# Mutating an antibody Fv against a bacterial acylphosphatase

Target, a bacterial acylphosphatase: MPSIKRIHLIIHGIVQGVNFRFSTRQKALSLGLKGWVRNKKDGSVEAVAEGSEEAISEFIKWCNIGPEMANVTKVQIKEVTASSMLGKFSIEF

Starting Fv: VH: EVQLQESGPGLVKPSETLSLTCTVSGFPLSSYLVSWVRQPPGKGLEWLGVMLNSVNAGYNSVFKSRLTISKDNSKNQVSLKLSSVTAADTAVYYCARLTGKYYPYDYWGQGTLVTVSS VL: DIVLTQSPDSLAVSLGERATINCRASESPPFYFILDLHWFQQKPGQPPKLLIYRTSNRASGIPDRFSGSGSRTDFTLTISSLQAEDVAVYYCHQDQIKVQTFGGGTKVEIK

Predicted starting complex, target first:
């Protein structure tokens, strides 16, 4: 039985102003993930992703790479319990 | 037809910089990762690093202080520079492509022998 | 960094018999990380060739006599019925994207 996981990510580095949020949404949709991504005031990118363990693993790998002009230095990850339903992967502001 | 081709000098003097280019064709370099892997004669495979995107690379910690990997998507080229070489850096140098979804090395170059000698 | 230890260093197997190669990782991946351990075959004078990706998936064109298994830190490549063309050195490889490692290799020969 595939298990459904929800993770919370904080992505650090040169990650804003480099098309990160839109690229993240594109990747997440291709993996069938639910959740969202947003910019934080401290310059990091925050995301929540929910789906199969396989899809989550691939998403984390991509987050460590980023779009062509991103310089990802650290990705902080925690498994979280669902507190609300998530919809189709979106960009939040 | 996916192809990767390593090129550069086959002989490098000790203390100098080894410089190689991997030229790719049959796929967009902006959509795939490329790693450098070497193999000293008679020995195993050694991962050197991976070009992650246009600005960032991952490096084997053993080589990180001497190693630079970069790419130019418009020229379909990934470059390797290894400074301060010694005889221990004599090896066949490969570049290899990772697929986007599963990240295994599905295509490799033929390799180029670099000898470090006076 | 994860260290991969392969055993044995070399292996002699009769034609048609089973060959088993082991790879042990020095540490377990986190819960959110599916294992990215791969197997490569390398013949003299040739670049490595992908056999098995992500523990148990055969690459395109790889015969079904090659299989992979394992979990956590212990992984196995099996050749169910060794053929002459399977004489090669076999490498395990782990891929955490920014840090990657190859095992030391296992030479397989015909007894």
């Amino acid at each position: 039985m595939p298990s459904i996981k929800r993770i919370h990510l904080i992505i650090h580095g040169i990650v804003q102003g480099v098309n990160f949020r839109f690229s993240t949404r594109q990747k997440a949709l291709s993996l069938g993930l639910k959740g969202w991504v947003r910019n934080k005031k401290d310059g990091s990118v925050e995301a929540v992703a929910e789906g199969s363990e396989e899809a989550i693993s691939e998403f984390i790998k991509w987050c460590n790479i980023g779009p062509e002009m991103a310089n990802v230095t650290k990705v902080q990850i925690k498994e979280v319990t669902a507190s609300s339903m998530l919809g189709k992967f979106s960009i939040e502001f | 037809e996916v192809q990767l081709q390593e090129s550069g000098p086959g002989l490098v003097k000790p203390s100098e910089t080894l410089s190689l280019t991997c030229t790719v064709s049959g796929f967009p370099l902006s959509s795939y990762l490329v790693s450098w892997v070497r193999q000293p004669p008679g020995k195993g495979l050694e991962w050197l690093g991976v070009m992650l995107n246009s600005v960032n690379a991952g490096y084997n910690s053993v080589f990180k202080s001497r190693l630079t990997i970069s790419k130019d998507n418009s020229k379909n080229q990934v470059s390797l520079k290894l400074s301060s070489v010694t005889a221990a850096d004599t090896a066949v140098y490969y570049c290899a492509r990772l697929t986007g979804k599963y990240y295994p090395y599905d295509y490799w170059g033929q390799g180029t022998l670099v000898t470090v000698s006076s | 960094d994860i260290v991969l230890t392969q055993s044995p260093d070399s292996l002699a197997v009769s034609l048609g018999e089973r060959a088993t190669i082991n790879c042990r990782a020095s540490e377990s991946p986190p819960f959110y990380f599916i294992l990215d351990l791969h197997w490569f075959q390398q013949k003299p004078g040739q670049p490595p060739k992908l056999l098995i990706y992500r523990t148990s998936n055969r690459a395109s064109g790889i015969p079904d006599r090659f299989s992979g298994s394992g979990s956590r830190t212990d992984f196995t490549l099996t050749i169910s019925s060794l053929q002459a063309e399977d004489v090669a050195v076999y490498y395990c490889h782990q891929d955490q994207i920014k840090v990657q490692t190859f095992g030391g290799g296992t030479k397989v020969e015909i007894k």

The site spans a target helix from Glu53 to Ile65, the following loop through Val72, and neighboring strands. CDR-H2 lies along the loop, where VH Asn53 and VH Asn56 hydrogen-bond to the target backbone. The VL loops mainly cover the helix and strands.

Structures and binding outcomes here all come from computation, with nothing measured. Numbering is sequential along each chain. Binder residues are marked VH or VL, and unmarked residues belong to the target.

## VH Asn56 to Tyr, VL Phe31 to Tyr, VL Phe33 to Leu

Carrying these mutations, the binder is predicted to bind far worse than the starting design, and no reliable pose emerges. VH Asn56 lies against Asn71 and hydrogen-bonds to the Val72 backbone, a fit that a bulky ring probably cannot copy. The VL mutations, beside Glu79 and Ser57, may also contribute.

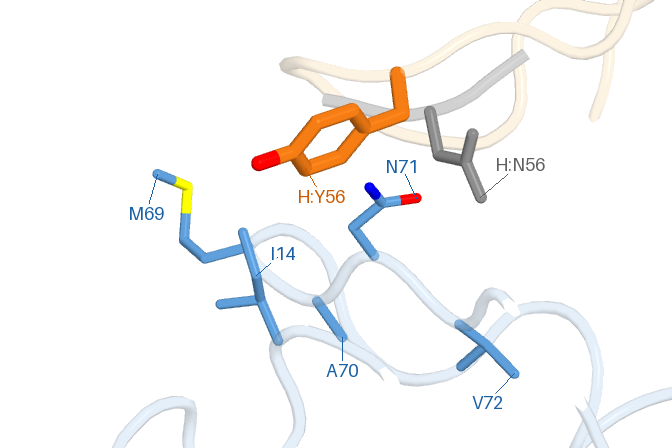
VH Asn56 to Tyr near target Asn71 and Val72, with the old side chain gray, the new one orange and the target blue. The close-ups each come from a single predicted structure, whose polar contacts are dashed; the text follows the consensus of the predictions, so the two can differ.

## VH Ser30 to Gly, VH Asn53 to Asp, VH Asn56 to Ala

After these mutations, the modelled hold on the target is much looser than the starting design's, and the pose is uncertain. VH Asn53 bonds to the backbone of Ile65, Pro67 and Ala70. Aspartate lacks its amide donor and brings negative charge near Glu68, while VH Ala56 has no polar side chain to offer Val72.

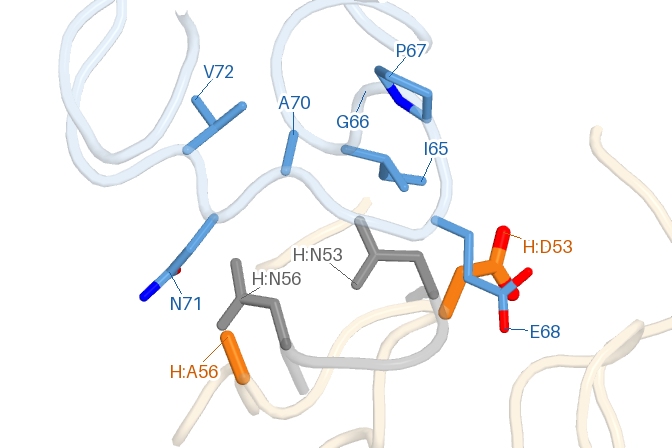
VH Asn53 to Asp and VH Asn56 to Ala along target Ile65 to Val72.

## VH Tyr102 to Gln, VL Phe33 to Gln, VL Arg54 to Phe

For this mutant, we'd expect weaker binding than the starting design's. VL Arg54 loses its salt bridge to Glu54, a plausible cause, since the other replaced residues only graze the helix. New packing of VL Tyr32 on Ile7 and Glu79 evidently does not compensate.

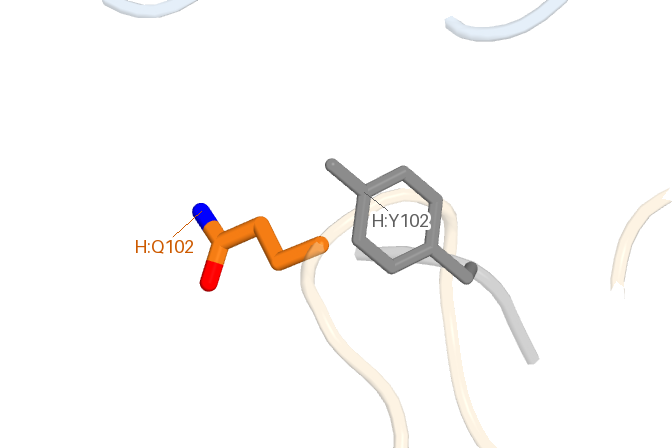
VH Tyr102 to Gln, with no target residue near enough to draw.

## VH Leu33 to Val, VH Asn56 to Tyr, VL Arg54 to Tyr

With these substitutions, predicted binding is severely impaired relative to the starting design. No dependable pose is available to explain why, but the mutant removes both the amide that bonds to Val72 and the charge that pairs with Glu54. It also shortens VH Leu33, which brushes Ile65.

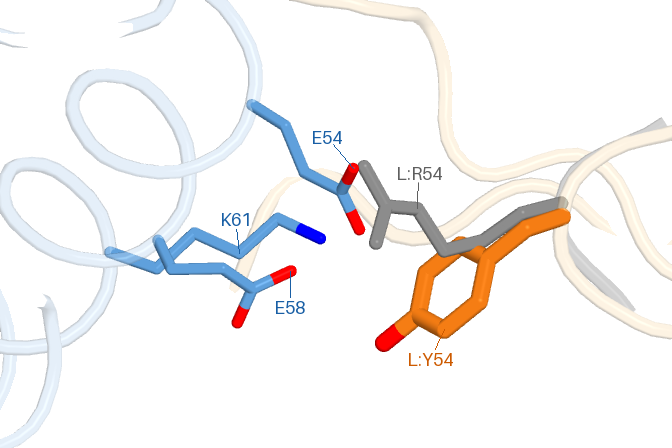
VL Arg54 to Tyr near target Glu54, Glu58 and Lys61.

## VH Ser30 to Asn, VH Lys101 to Tyr, VH Tyr102 to Gln

After these mutations, the binder is predicted to hold on about as tightly as the starting design. VH Tyr101 packs against Lys61 and Ile65, where the lysine only skimmed Glu58, and the other two positions stay peripheral. The extra packing brings no net gain, so the starting design remains the best so far.

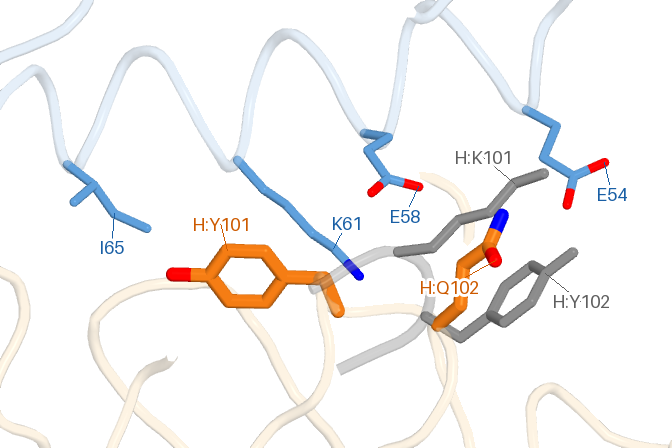
VH Lys101 to Tyr and VH Tyr102 to Gln near target Glu54, Glu58, Lys61 and Ile65.

## VH Ser30 to Met, VH Asn53 to Ile, VL Lys98 to Arg

Here we'd expect far weaker binding than the starting design's, and the model finds no convincing pose. The VH Ile53 side chain cannot hydrogen-bond to the loop backbone. VL Arg98 keeps its charge, but its broader tip may fit poorly where the lysine meets Asn64 and the Val72 backbone.

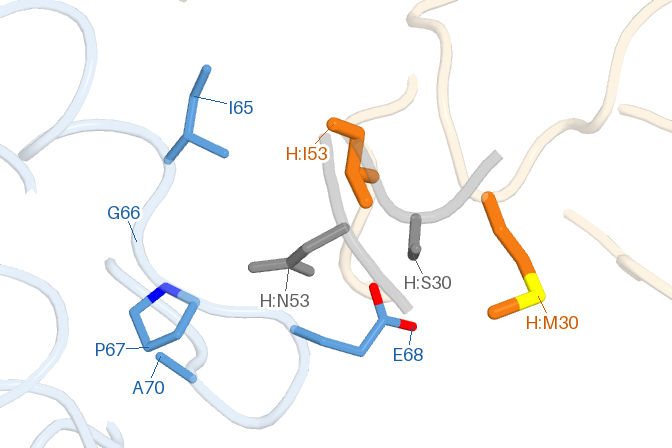
VH Asn53 to Ile and VH Ser30 to Met beside target Ile65 to Ala70.

## VH Asn56 to Ile, VL Tyr32 to Asn, VL Arg54 to Leu

Carrying these mutations, the binder falls far below the starting design in predicted binding, with no trustworthy pose. Nonpolar side chains replace the polar partners of Val72 and Glu54, and the VL Tyr32 ring no longer covers Ile60 and Ile77. Any of these losses could matter.

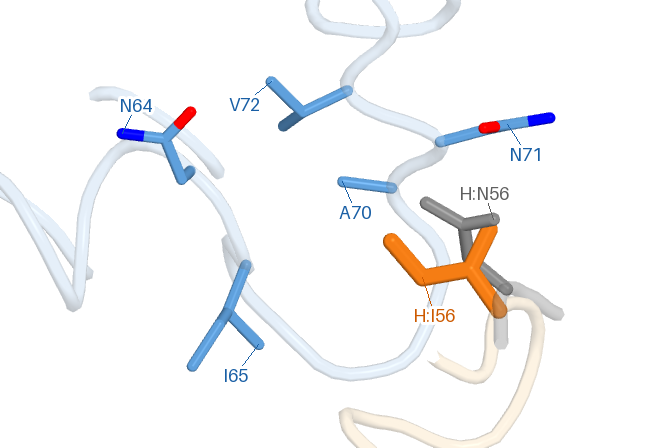
VH Asn56 to Ile near target Asn64, Asn71 and Val72.

## VH Leu33 to Ile, VH Asn53 to Asp

After this pair, the computed grip is much looser than the starting design's, and the pose is unresolved. VH Leu33 only brushes Ile65, so suspicion falls on the aspartate. Its carboxylate cannot donate hydrogen bonds to backbone carbonyls and may be repelled by Glu68.

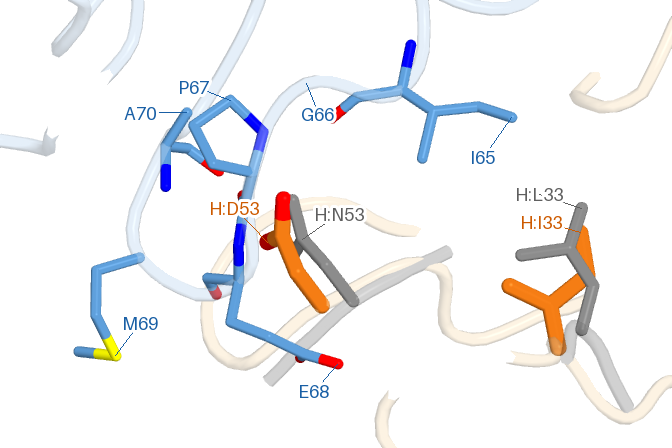
VH Asn53 to Asp and VH Leu33 to Ile beside target Ile65 to Ala70.

## VL Phe31 to His, VL Lys98 to Tyr

For this mutant, expected binding is much weaker than the starting design's, again without a reliable pose. Histidine offers a smaller, more polar ring against Glu79. Tyrosine replaces the flexible lysine that reaches past Asn64 to the Val72 backbone. Their effects cannot be separated.

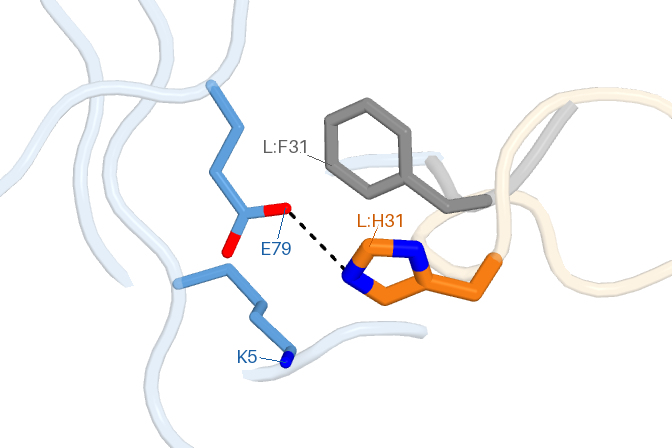
VL Phe31 to His near target Lys5 and Glu79.

## VH Pro28 to Ser, VH Ser54 to Arg, VL Ile34 to Leu

Carrying these mutations, the binder improves on the starting design in predicted binding and becomes the best design so far. VH Arg54 gives up the serine's side-chain hydrogen bond to Glu68, but keeps the backbone bonds and extends its packing to Met69. VH Ser28 makes no lasting contact, and VL Leu34 loses the isoleucine's contacts with Glu54 and Ser57.

Elsewhere, VH Tyr102 gains a hydrogen bond to Glu54, VH Lys101 packs on Glu58, and VL Phe31 reaches Ile7. The benefit may come from this wider resettling, so all three mutations go forward without individual credit.

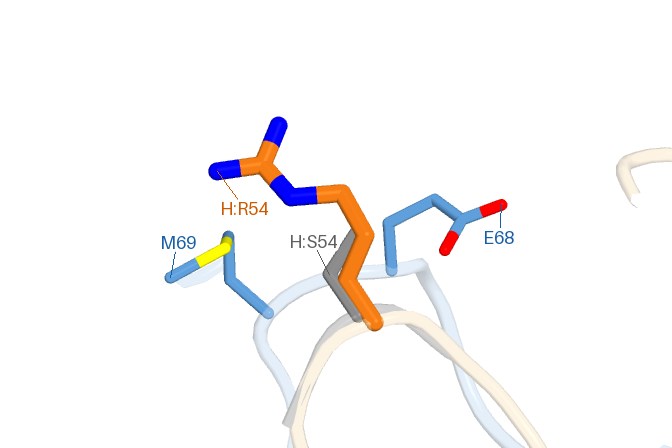
VH Ser54 to Arg beside target Glu68 and Met69.

## VH Arg54 to Tyr, VH Tyr102 to Phe

After these mutations, the binder is predicted to hold on more loosely than the best design so far. VH Tyr54 preserves the arginine's contacts, but VH Phe102 lacks the hydroxyl for bonding to Glu54 and rests on Glu58 instead. VH Asn56 also loses its bond to Val72, and VL Phe31 leaves Ile7 and Glu79, suggesting a broader shift.

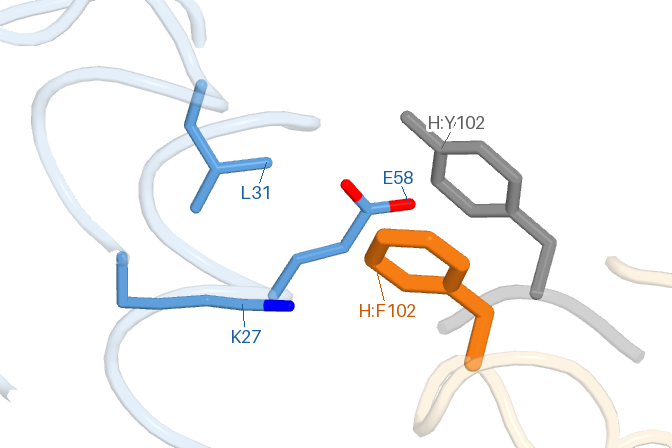
VH Tyr102 to Phe near target Lys27, Leu31 and Glu58.

## VH Arg54 to Lys, VH Gly100 to Pro, VH Tyr102 to Arg

We'd expect this mutant to bind more weakly than the best design so far. VH Lys54 retains the contacts with Glu68 and Met69, whereas VH Arg102 loses the tyrosine's hold on Glu54 despite its complementary charge. VH Pro100 only grazes Lys61 and Ile65, and may constrain CDR-H3.

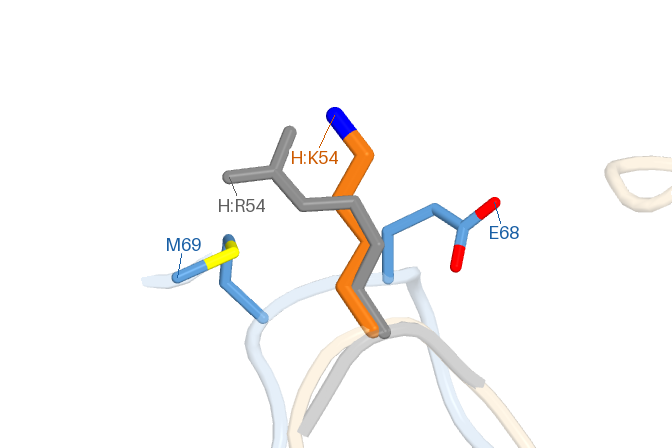
VH Arg54 to Lys beside target Glu68 and Met69.

## VH Pro104 to Ile, VL Leu35 to Lys

With this pair, predicted binding improves over the best design so far, and both mutations are carried forward. Neither position contacts the target steadily, before or after, so direct contacts do not explain the gain. VH Asn53 adds packing on Pro67 and VH Tyr102 on Glu58, perhaps because the binder's loops settle differently.

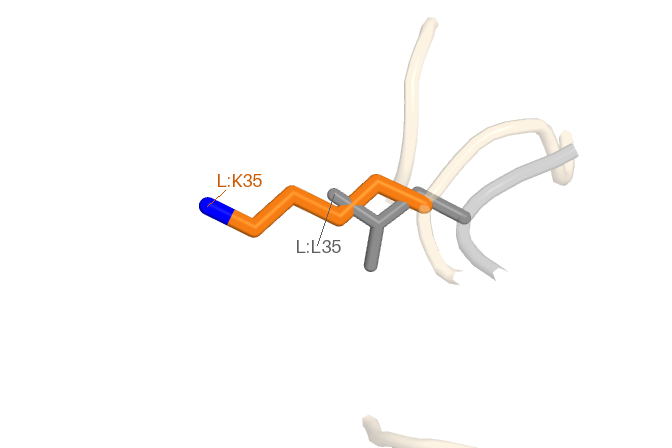
VL Leu35 to Lys, with no target residue near enough to draw.

## VH Ser30 to Ala, VH Leu33 to Ile, VH Tyr102 to Arg

After these mutations, the modelled hold is looser than that of the best design so far. VH Ile33 still packs on Ile65, and VH Ala30 stays marginal. The likelier cost is VH Arg102, which merely brushes the helix where tyrosine bonded to Glu54 and packed on Glu58. Packing on Pro67 and Lys5 is also lost.

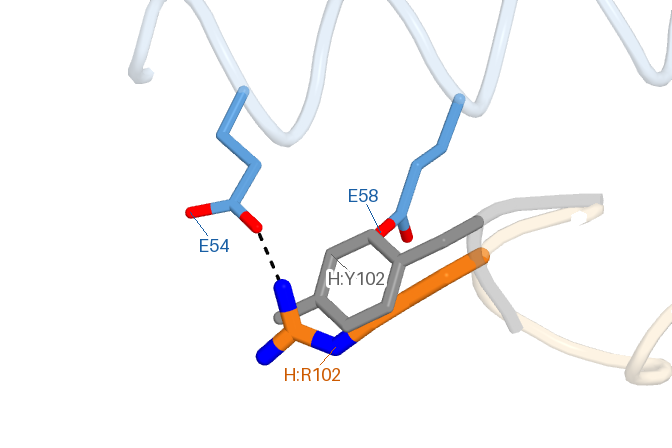
VH Tyr102 to Arg near target Glu54 and Glu58.

## VH Leu33 to Ile, VL Arg54 to Pro, VL Lys98 to Ser

For this mutant, we'd expect weaker binding than for the best design so far. VL Ser98 appears too short to reach Asn64 and Val72, and VH Ile33 eases away from Ile65. VL Arg54 was by now only grazing Glu54, so little direct contact is lost there. VH Lys101 gains a salt bridge to Glu54, but packing on Glu54, Pro67 and Ala70 thins.

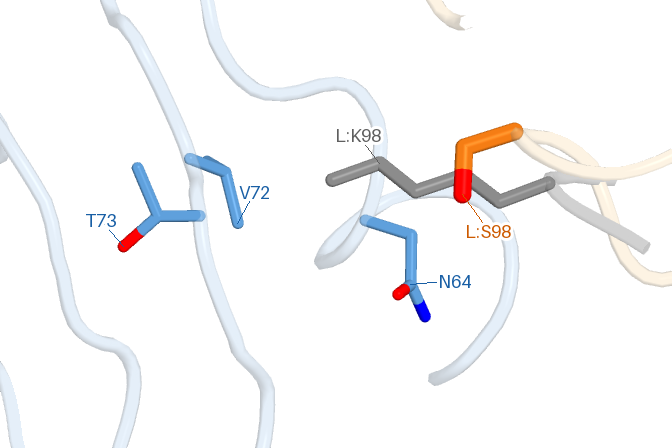
VL Lys98 to Ser near target Asn64, Val72 and Thr73.

## VH Asn53 to Ser, VH Tyr102 to Arg

Carrying these mutations, the binder is essentially unchanged in predicted binding, and the best design so far stands. VH Ser53 keeps the bond to the Ala70 backbone, though not those to Ile65 and Pro67. This time VH Arg102 forms a salt bridge with Glu54, while VH Tyr103 packs on Glu58 and Trp62. These gains may offset the thinner contact with the loop.

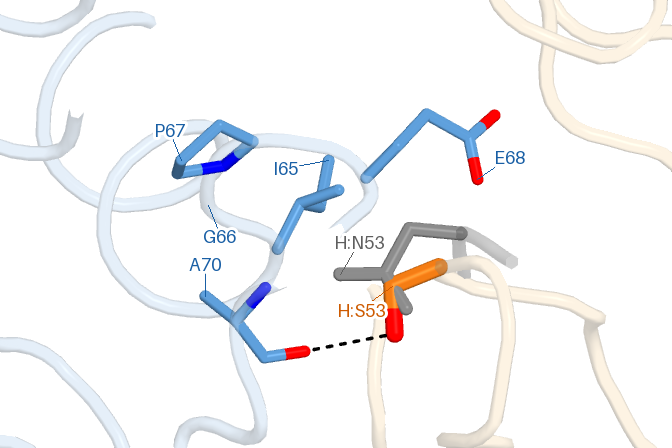
VH Asn53 to Ser beside target Ile65 to Ala70.

## VH Val55 to Arg, VH Lys101 to Tyr

After these mutations, the predicted hold is about as tight as that of the best design so far, and neither is kept. VH Arg55 retains the packing on Met69 and Ala70 and adds a hydrogen bond to the Met69 backbone. VH Tyr101 packs on Leu31 and Glu58, but VH Tyr102 leaves Glu58, so the rings may simply trade contacts.

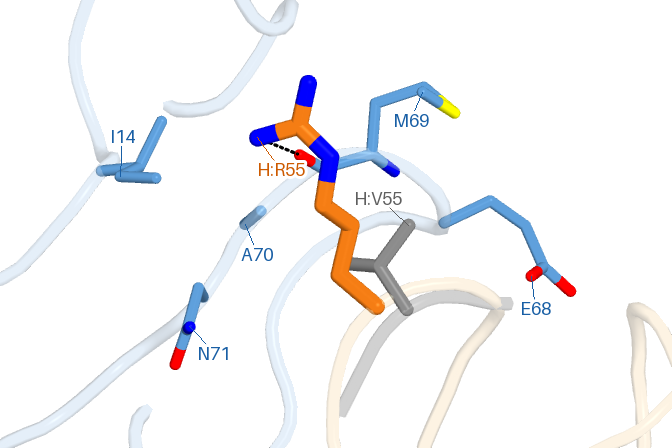
VH Val55 to Arg near target Met69, Ala70 and Asn71.

## The final design and what the target wants

The best design overall combines VH Pro28 to Ser, VH Ser54 to Arg, VH Pro104 to Ile, VL Ile34 to Leu and VL Leu35 to Lys. It has a confidently modelled interface and is predicted to bind far better than the starting design.

Final Fv: VH: EVQLQESGPGLVKPSETLSLTCTVSGFSLSSYLVSWVRQPPGKGLEWLGVMLNRVNAGYNSVFKSRLTISKDNSKNQVSLKLSSVTAADTAVYYCARLTGKYYIYDYWGQGTLVTVSS VL: DIVLTQSPDSLAVSLGERATINCRASESPPFYFLKDLHWFQQKPGQPPKLLIYRTSNRASGIPDRFSGSGSRTDFTLTISSLQAEDVAVYYCHQDQIKVQTFGGGTKVEIK

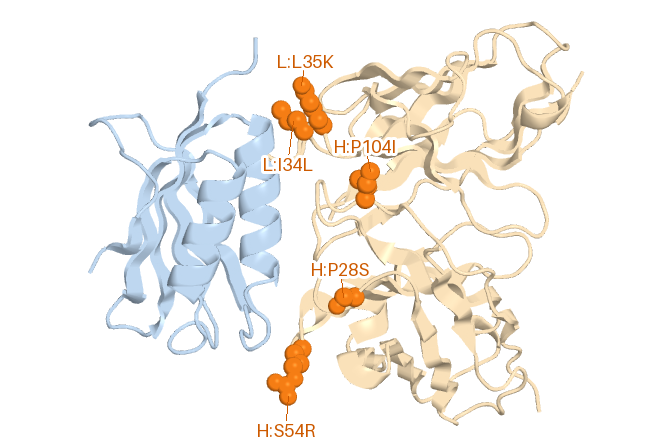
The final complex, with the target pale blue, the binder pale orange and the mutated side chains as orange spheres.

Along the target loop, the predictions favor hydrogen bonds to the backbone. VH position 53 appears to need a small donor, asparagine or possibly serine, while VH Asn56 and VL Lys98 both bond to Val72. VH Arg54 bonds to Glu68 through its backbone and packs on Met69, with framework VH Lys71 supplying the salt bridge to Glu68.

On the helix and strands, they favor nonpolar packing with well-placed polar groups. VH Leu33, VH Leu52 and VH Tyr103 cover Ile65. VL Phe31 lies against Lys5 and Glu79, and VL Tyr32 covers Ile60 and Ile77. VL Asp36 pairs with Lys61, and VH Tyr102 offers a ring and hydroxyl to Glu54, where arginine is an inconsistent substitute.

The predictions argue against aspartate or isoleucine at VH position 53, and against replacing VH Asn56, VL Phe31, VL Arg54 or VL Lys98. These are inferences, because every mutant carries several changes. Added contacts alone do not ensure better predicted binding, and positions that never touch the target steadily can still matter.